User: The site includes an unusual residue, a phenylalanine at the very tip of the target's tail. The target is a single-stranded DNA-binding protein from Oscillospiraceae, and the binder is a nanobody.

Target: MLNVVALMGRMVKDPDLRTTQSGISVTSFTLAVDRSYVKQGEERQCDFIDVVCWRGQADFVCKYFSKGQLIAVQGSIQTRTYTDRDGNKRKAVEIVADQVHFAEPKRDTSNKNTYGTAPYKPDIEADESDFSEVTSDDLPF

Starting nanobody: EVQLVESGGGLVQTGDSLRLSCAASGSSIEDYRVAWFRQAPGKQRELVARVDLLDETDYADFAKVRFTISRDTAKQTVYLQMSSLRPEDTAVYYCAVRDAIIVYWGQGTQVTVSS

Predicted starting complex, target first:
């Protein structure tokens, strides 16, 4: 089924790289995405969107991106359920990245980073235990 | 990696006030969603209060009137001000912060309210 998201936003904090017990790289981070239109006299509006990157994408993000840096993400929306403070079932909405890209203009660094996003190599295939380790329903707030 | 240490718990009497502190190190707390939870003996851990990335606060029904969550970014500390304490508030109180889908927990501080 069609499920495609494209986002560009700034990293809320430095991403932390984690490795599952089976050796799969993973990172998650929050993007601050400004709204395209702001009426005169109103405060800027910003959406905070959680993104998960796996394998080579996780390694790439943690190596090249830091707090405040603009990043572009192409991926899909995934949801999972959890129980909120009142006992009601709720959904967490997350973006699972397929590709990430530099979105900042380069000043005095190599252009190779712009061309280098395409040839990332596949990592060890994640299984259901790796996915459960990260996406459990214990996201209580 | 952020590390959290709660303090300020103890034994108090019904009607007393108490302020819990959660000292954060290793990262800036303004970059996280933050919350306080509590767990009474034999019960499930439950949310007490939270602050989102927009600095908007939210409280469990039992806490709305009596408890206040706040944070001091200069001190890298999260607070839970509790007033009009009752025996049913007896629990281990936990500080938590969330980085996207990852949750970091403190070790907890015991609050005991005697009649």

How do they meet?

Advisor: All structures and outcomes here are computed, and none is measured. Numbering runs sequentially along each chain. That phenylalanine, target F141, rests against binder R33, A35, F37, A96, R98 and V103. Binder R33 and R98 also form salt bridges with target D50, while CDR3 lies across the target's strands. Each step is compared with the template, the best design so far.

User: Is binding preserved with L54P?

Advisor: It is predicted to be preserved and improved. In CDR2, proline packs on target F48 just as leucine does, so the contacts don't explain the gain, though its ring may steady the loop. L54P enters the template.

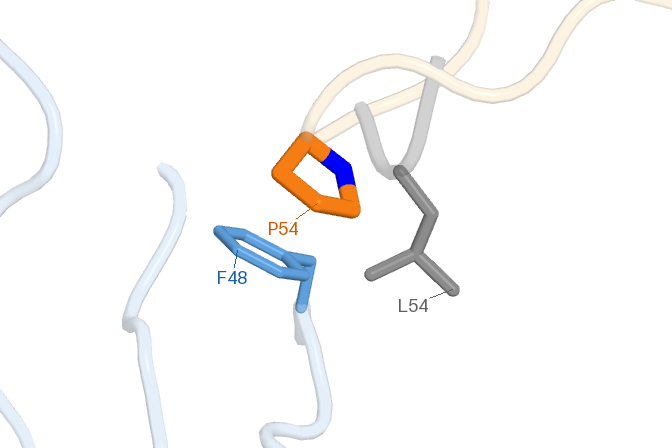
L54P beside target F48, with the old side chain gray, the new one orange and target residues blue. The close-ups each come from a single predicted structure, whose polar contacts are dashed; the discussion ignores those that don't recur across predictions.

User: Does L53E reduce binding?

Advisor: Yes, the predicted reduction is large, and no reliable complex emerges. L53, also in CDR2, lies against target T30 and F48. Glutamate probably suits this patch poorly, since a charge would have to shed water to sit against an aromatic ring. Leucine stays.

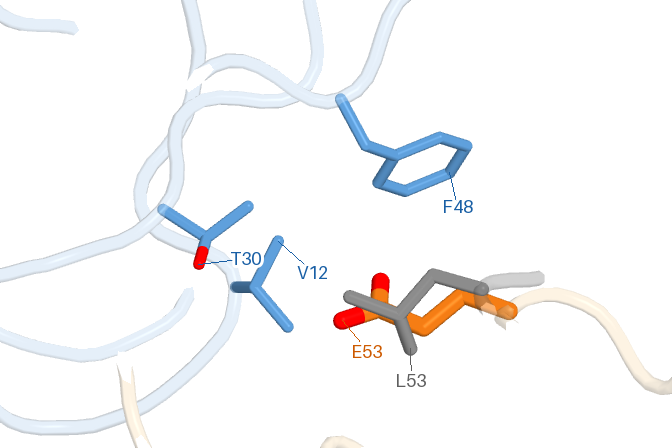
L53E overlaid on the template's pose, with target V12, T30 and F48.

User: Does the pair D31N and I102P favour or disfavour binding?

Advisor: It disfavours predicted binding. In CDR1, D31 touches target K13 and forms a salt bridge with K67. Neutral asparagine loses K67 and lies against V12 and K13. In CDR3, proline keeps isoleucine's contact with target R18. The missing charge pair is a plausible cause, but proline also constrains the backbone. Neither swap is kept.

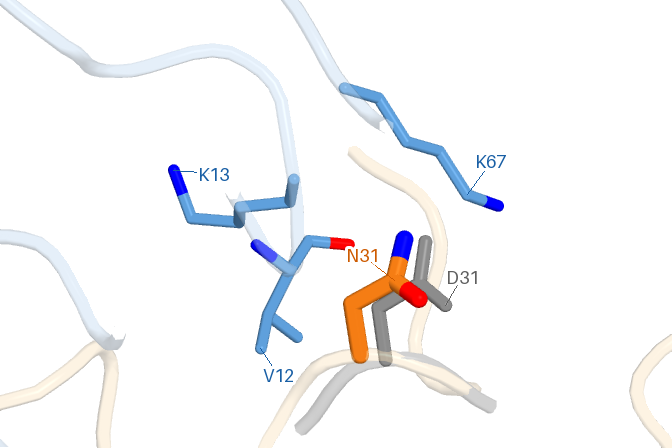
D31N with target V12, K13 and K67.

User: Can D31Y with A100G be regarded as beneficial?

Advisor: No, it is computed to be detrimental. Tyrosine still touches target K13 and K67, but trades the K67 salt bridge for a hydrogen bond. In CDR3, A100 packs on target S28, F29 and D50, which glycine only grazes. Contact with target S28 also passes from binder I101 to I102. Either swap could be responsible, and both are dropped.

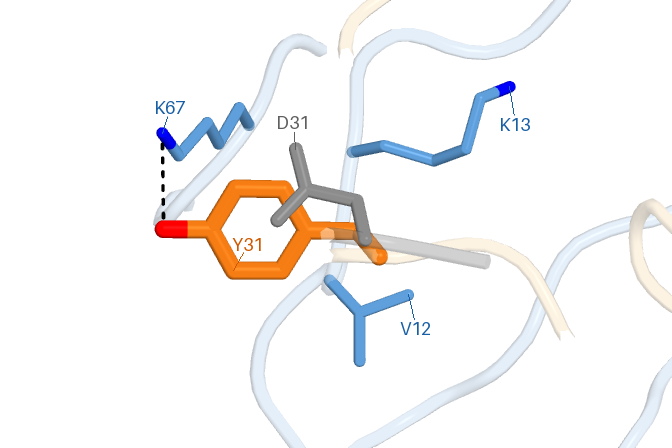
D31Y with target V12, K13 and K67.

User: Does binding survive Y104A?

Advisor: No, it is predicted to fall sharply, leaving no dependable pose. Y104 only brushes target D16 and R18, so its contacts hardly account for this. The ring may help hold CDR3 in shape, and it stays.

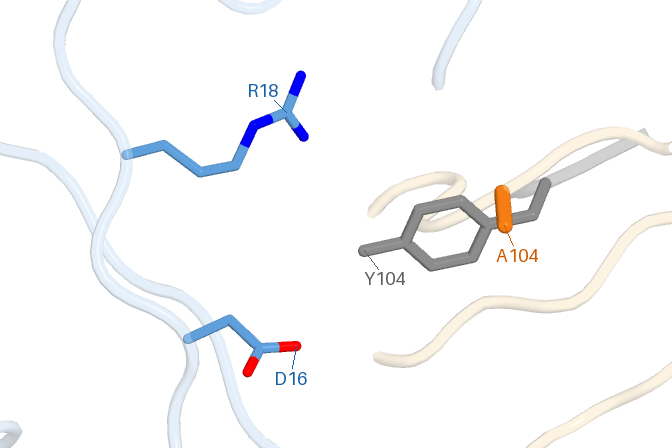
Y104A with target D16 and R18.

User: Do D31Y and L53Y together reduce binding?

Advisor: Yes, greatly in the prediction, and the binder's placement becomes uncertain. They remove the aspartate paired with target K67 and put a larger, more polar side chain at target T30 and F48. D31Y still allows a pose alongside A100G, so suspicion leans toward L53Y, without isolating it. The template is unchanged.

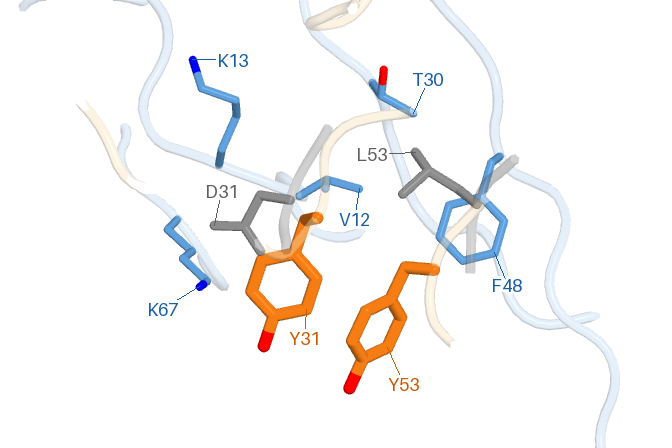
D31Y and L53Y overlaid on the template's pose, with target V12, K13, T30, F48 and K67.

User: Comment on whether Y32R with R50V favours binding.

Advisor: The pair strongly disfavours modelled binding and yields no convincing complex. Binder Y32, in CDR1, packs on target K13, where arginine would bring like charges together. Binder R50, in CDR2, lightly touches target F141, and valine has a much shorter reach. Repulsion is one possible cause, and both swaps are discarded.

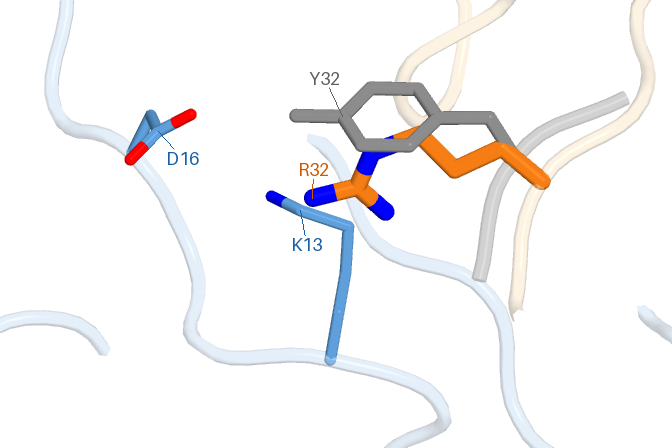
Y32R overlaid on the template's pose, with target K13 and D16.

User: Is V34A with A100V beneficial?

Advisor: No, it is predicted to be very detrimental, with no trustworthy pose. V34, in CDR1, has little contact with target F141, but this position usually supports a nanobody's core. Replacing A100 with branched valine may crowd target S28, F29 and D50. The effects can't be separated, and neither swap is carried forward.

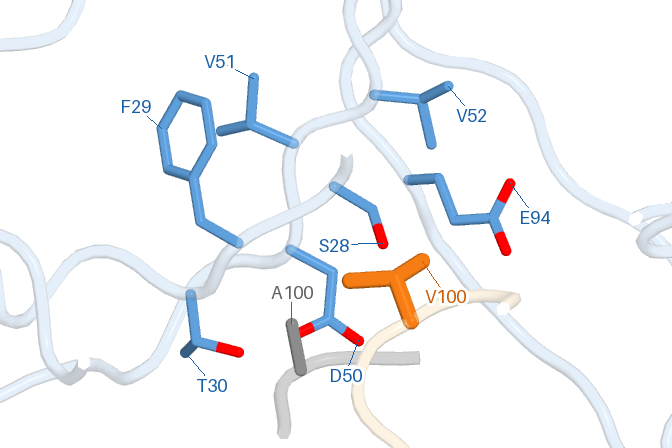
A100V with target S28, F29, T30, D50, V51, V52 and E94.

User: Is binding preserved with A100W and I102Y?

Advisor: No, predicted binding drops steeply and the docking is unreliable. Tryptophan is far larger than the alanine nestled against target S28, F29 and D50, so crowding seems likely. Tyrosine replaces the isoleucine on target R18, and its own effect is unknown. The template stands.

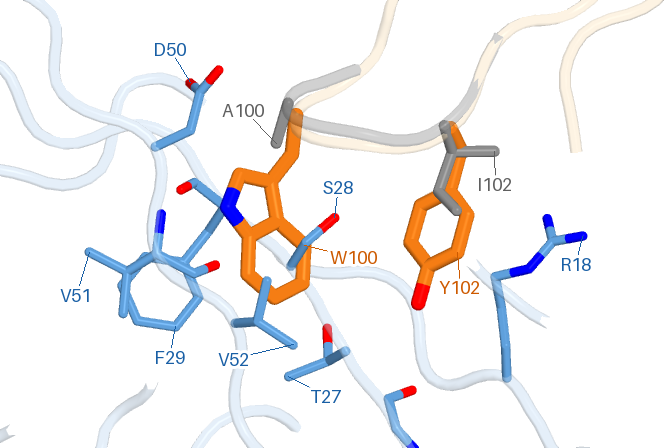
A100W and I102Y overlaid on the template's pose, with target residues including R18, S28, F29 and D50.

User: Does P54S with I101F reduce binding?

Advisor: No, it increases predicted binding. Serine only skims target C46 and F48, giving up proline's packing. In CDR3, I101 has a backbone hydrogen bond to target S28 and packs on S28, V52 and T135. Phenylalanine leaves S28 and spreads over D50, V51, V52, E94, T135 and L139. The backbones of binder F101 and V103 also hydrogen-bond to target S136 in the tail. This step alone can't assign the credit, and both swaps join the template.

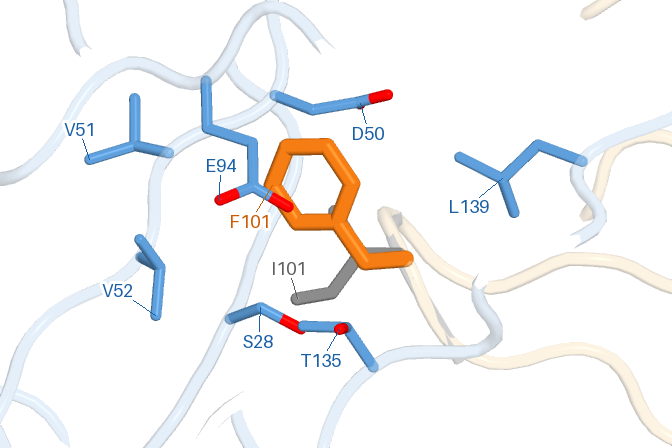
I101F with target S28, D50, V51, V52, E94, T135 and L139.

User: Does the reversal F101I favour or disfavour binding?

Advisor: It does neither, as computed binding is about the same. Isoleucine packs on target S28, V52, V134, T135 and S136, although both hydrogen bonds to S136 disappear. Either hydrophobic side chain seems adequate here, which points to P54S as the source of the previous gain, for reasons its sparse contacts don't reveal. The template keeps F101.

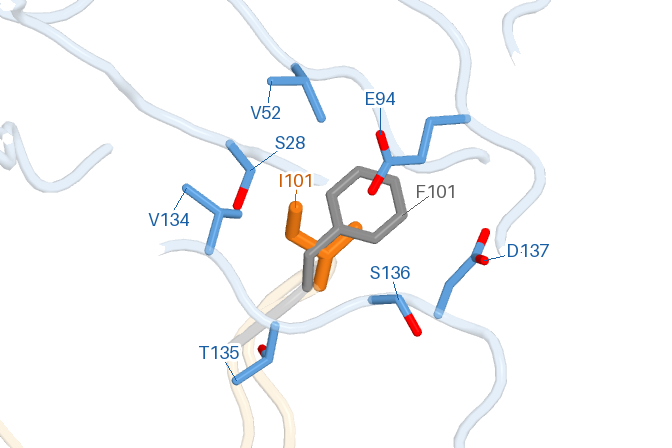
F101I with target residues including S28, V52, V134, T135 and S136.

User: Can I102L be counted as beneficial?

Advisor: No, it is predicted to be inconsequential. In this template, I102 touches target V134. Leucine keeps that contact and adds R18 and T135, but touching more residues with a side chain of equal size apparently gains little. I102 stays.

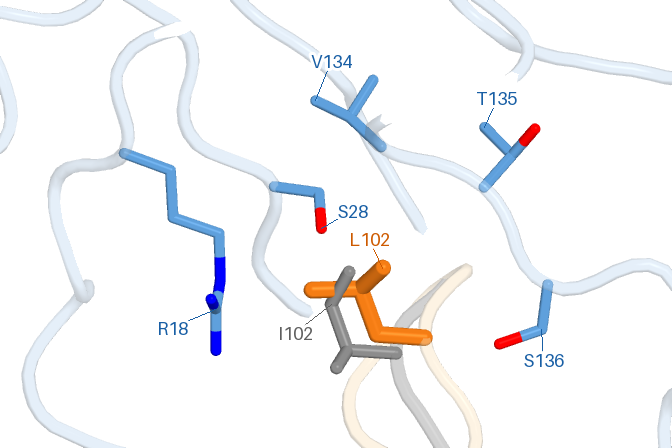
I102L with target R18, S28, V134, T135 and S136.

User: Is binding retained with R33L and D99R?

Advisor: No, a large loss is predicted, and no credible pose remains. R33, in CDR1, pairs with target D50 and packs on F141, and leucine cannot supply its charge. D99, in CDR3, pairs with target K13 while sitting near the like-charged D16. Arginine might suit D16 but would face K13's positive charge. Losing these salt bridges probably matters, though their shares are unknown. Both swaps are rejected.

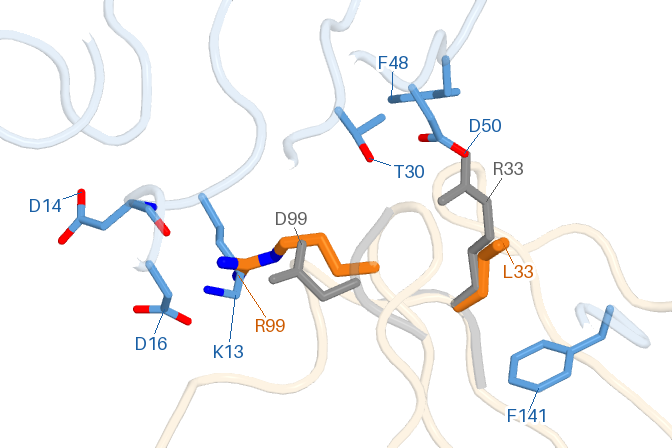
R33L and D99R overlaid on the template's pose, with target residues including K13, D16, D50 and F141.

User: Does A100V with F101N weaken binding?

Advisor: Yes, the model has it much weaker. Valine keeps alanine's contacts with target S28, F29 and D50, while asparagine exchanges the ring's broad packing for hydrogen bonds to target R80 and E94. Binder R98 loses its salt bridge to target D50, binder R33 leaves target F141, and the bonds to target S136 vanish. Binder R50 also approaches the like-charged target R90. New contacts with target V12 and P140 don't compensate. Added bulk at 100 or polarity at 101 could unsettle the interface, and neither is kept.

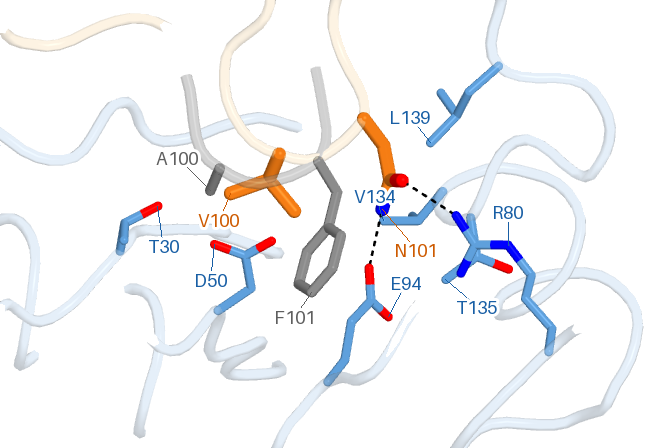
A100V and F101N with target T30, D50, R80, E94, V134, T135 and L139.

User: Comment on F101I together with I102F.

Advisor: The pair favours predicted binding. I101 gives up the ring's wider contacts, but packs on target S28, V52 and T135 and regains its backbone hydrogen bond to S28. Where I102 touches just target V134, F102 covers R18, T27, S28 and V134, and binder Y104 now packs on R18 too. Since F101I alone makes little difference, I102F probably supplies the gain, perhaps because its flat ring lies well against arginine and spans strand and tail. Both swaps enter the template.

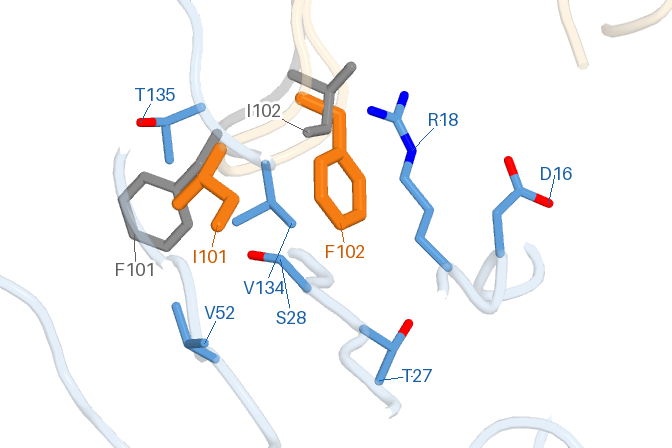
F101I and I102F with target D16, R18, T27, S28, V52, V134 and T135.

User: Is S27D with V97A helpful for engaging the target?

Advisor: No, it is expected to be detrimental. Position 27, in CDR1, is at the fringe of target K13 before and after, as position 97, in CDR3, is with target F141. Binder E1 and Y104 gain contacts with target D16, but binder R50, F102 and Y104 lose their packing on target F141, S28 and R18, respectively. The effect seems indirect, and neither swap is adopted.

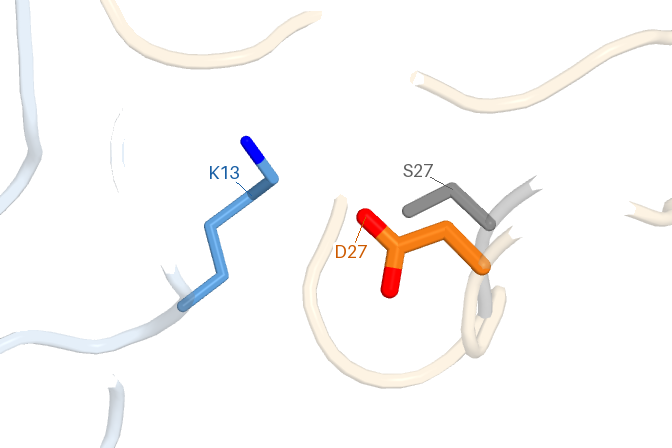
S27D beside target K13.

User: Is binding preserved with D99S and A100L?

Advisor: No, it is heavily reduced in the prediction, with no well-defined complex. Serine cannot form D99's salt bridge to target K13, and leucine may overfill alanine's place against target S28, F29 and D50. Either could explain the loss, so the template stays.

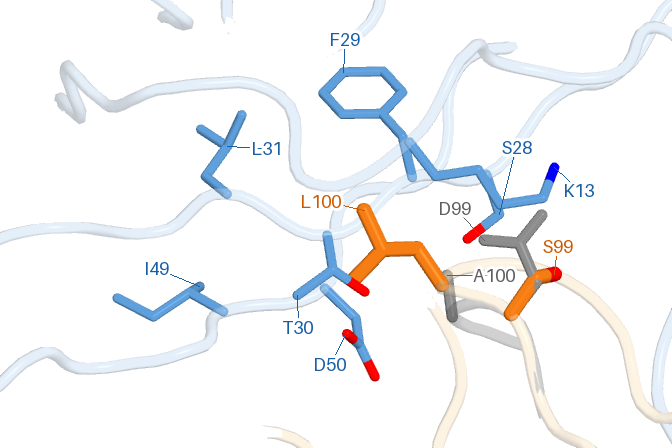
D99S and A100L overlaid on the template's pose, with target residues including K13, S28, F29 and D50.

User: Which design is best overall?

Advisor: The one from the F101I and I102F step, whose net changes from the start are L54S and I102F. It is predicted to bind far better than the starting nanobody, with a confidently modelled interface.

Final nanobody: EVQLVESGGGLVQTGDSLRLSCAASGSSIEDYRVAWFRQAPGKQRELVARVDLSDETDYADFAKVRFTISRDTAKQTVYLQMSSLRPEDTAVYYCAVRDAIFVYWGQGTQVTVSS

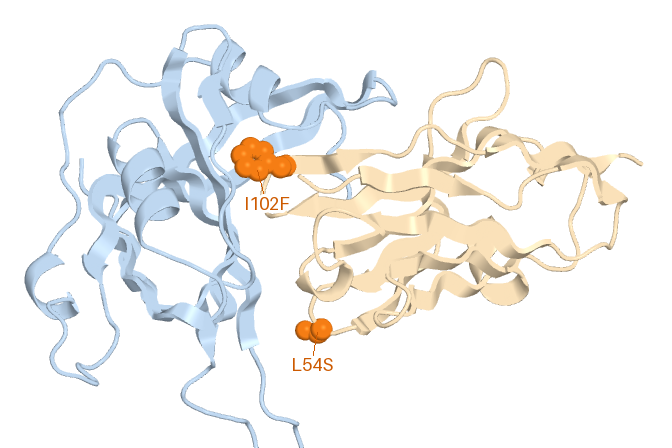
The final complex, with the target pale blue, the binder pale orange and side chains that differ from the start as orange spheres.

User: What does this target want from a binder?

Advisor: The predictions favor a cradle for the target's terminal P140 and F141, built from binder R33, A35, F37, R50, A96, R98 and V103. Around it they favor complementary charges: binder R33 and R98 for target D50, binder D99 for target K13, and binder D31 for target K67. That advice rests on contacts and paired swaps, so each charge's worth is uncertain.

Along the strands, the binder fares best with alanine at 100, isoleucine or phenylalanine at 101, and phenylalanine at 102 against target R18, T27, S28 and V134. Leucine suits 53, beside target F48, while 54 does well with serine and seems not to need close packing.

The clearest things to avoid are glutamate at 53 and trimming Y104 to alanine, as each alone causes a large predicted loss. Resizing A100, putting asparagine at 101 and removing the paired charges also look unfavourable, though each is seen only alongside another swap.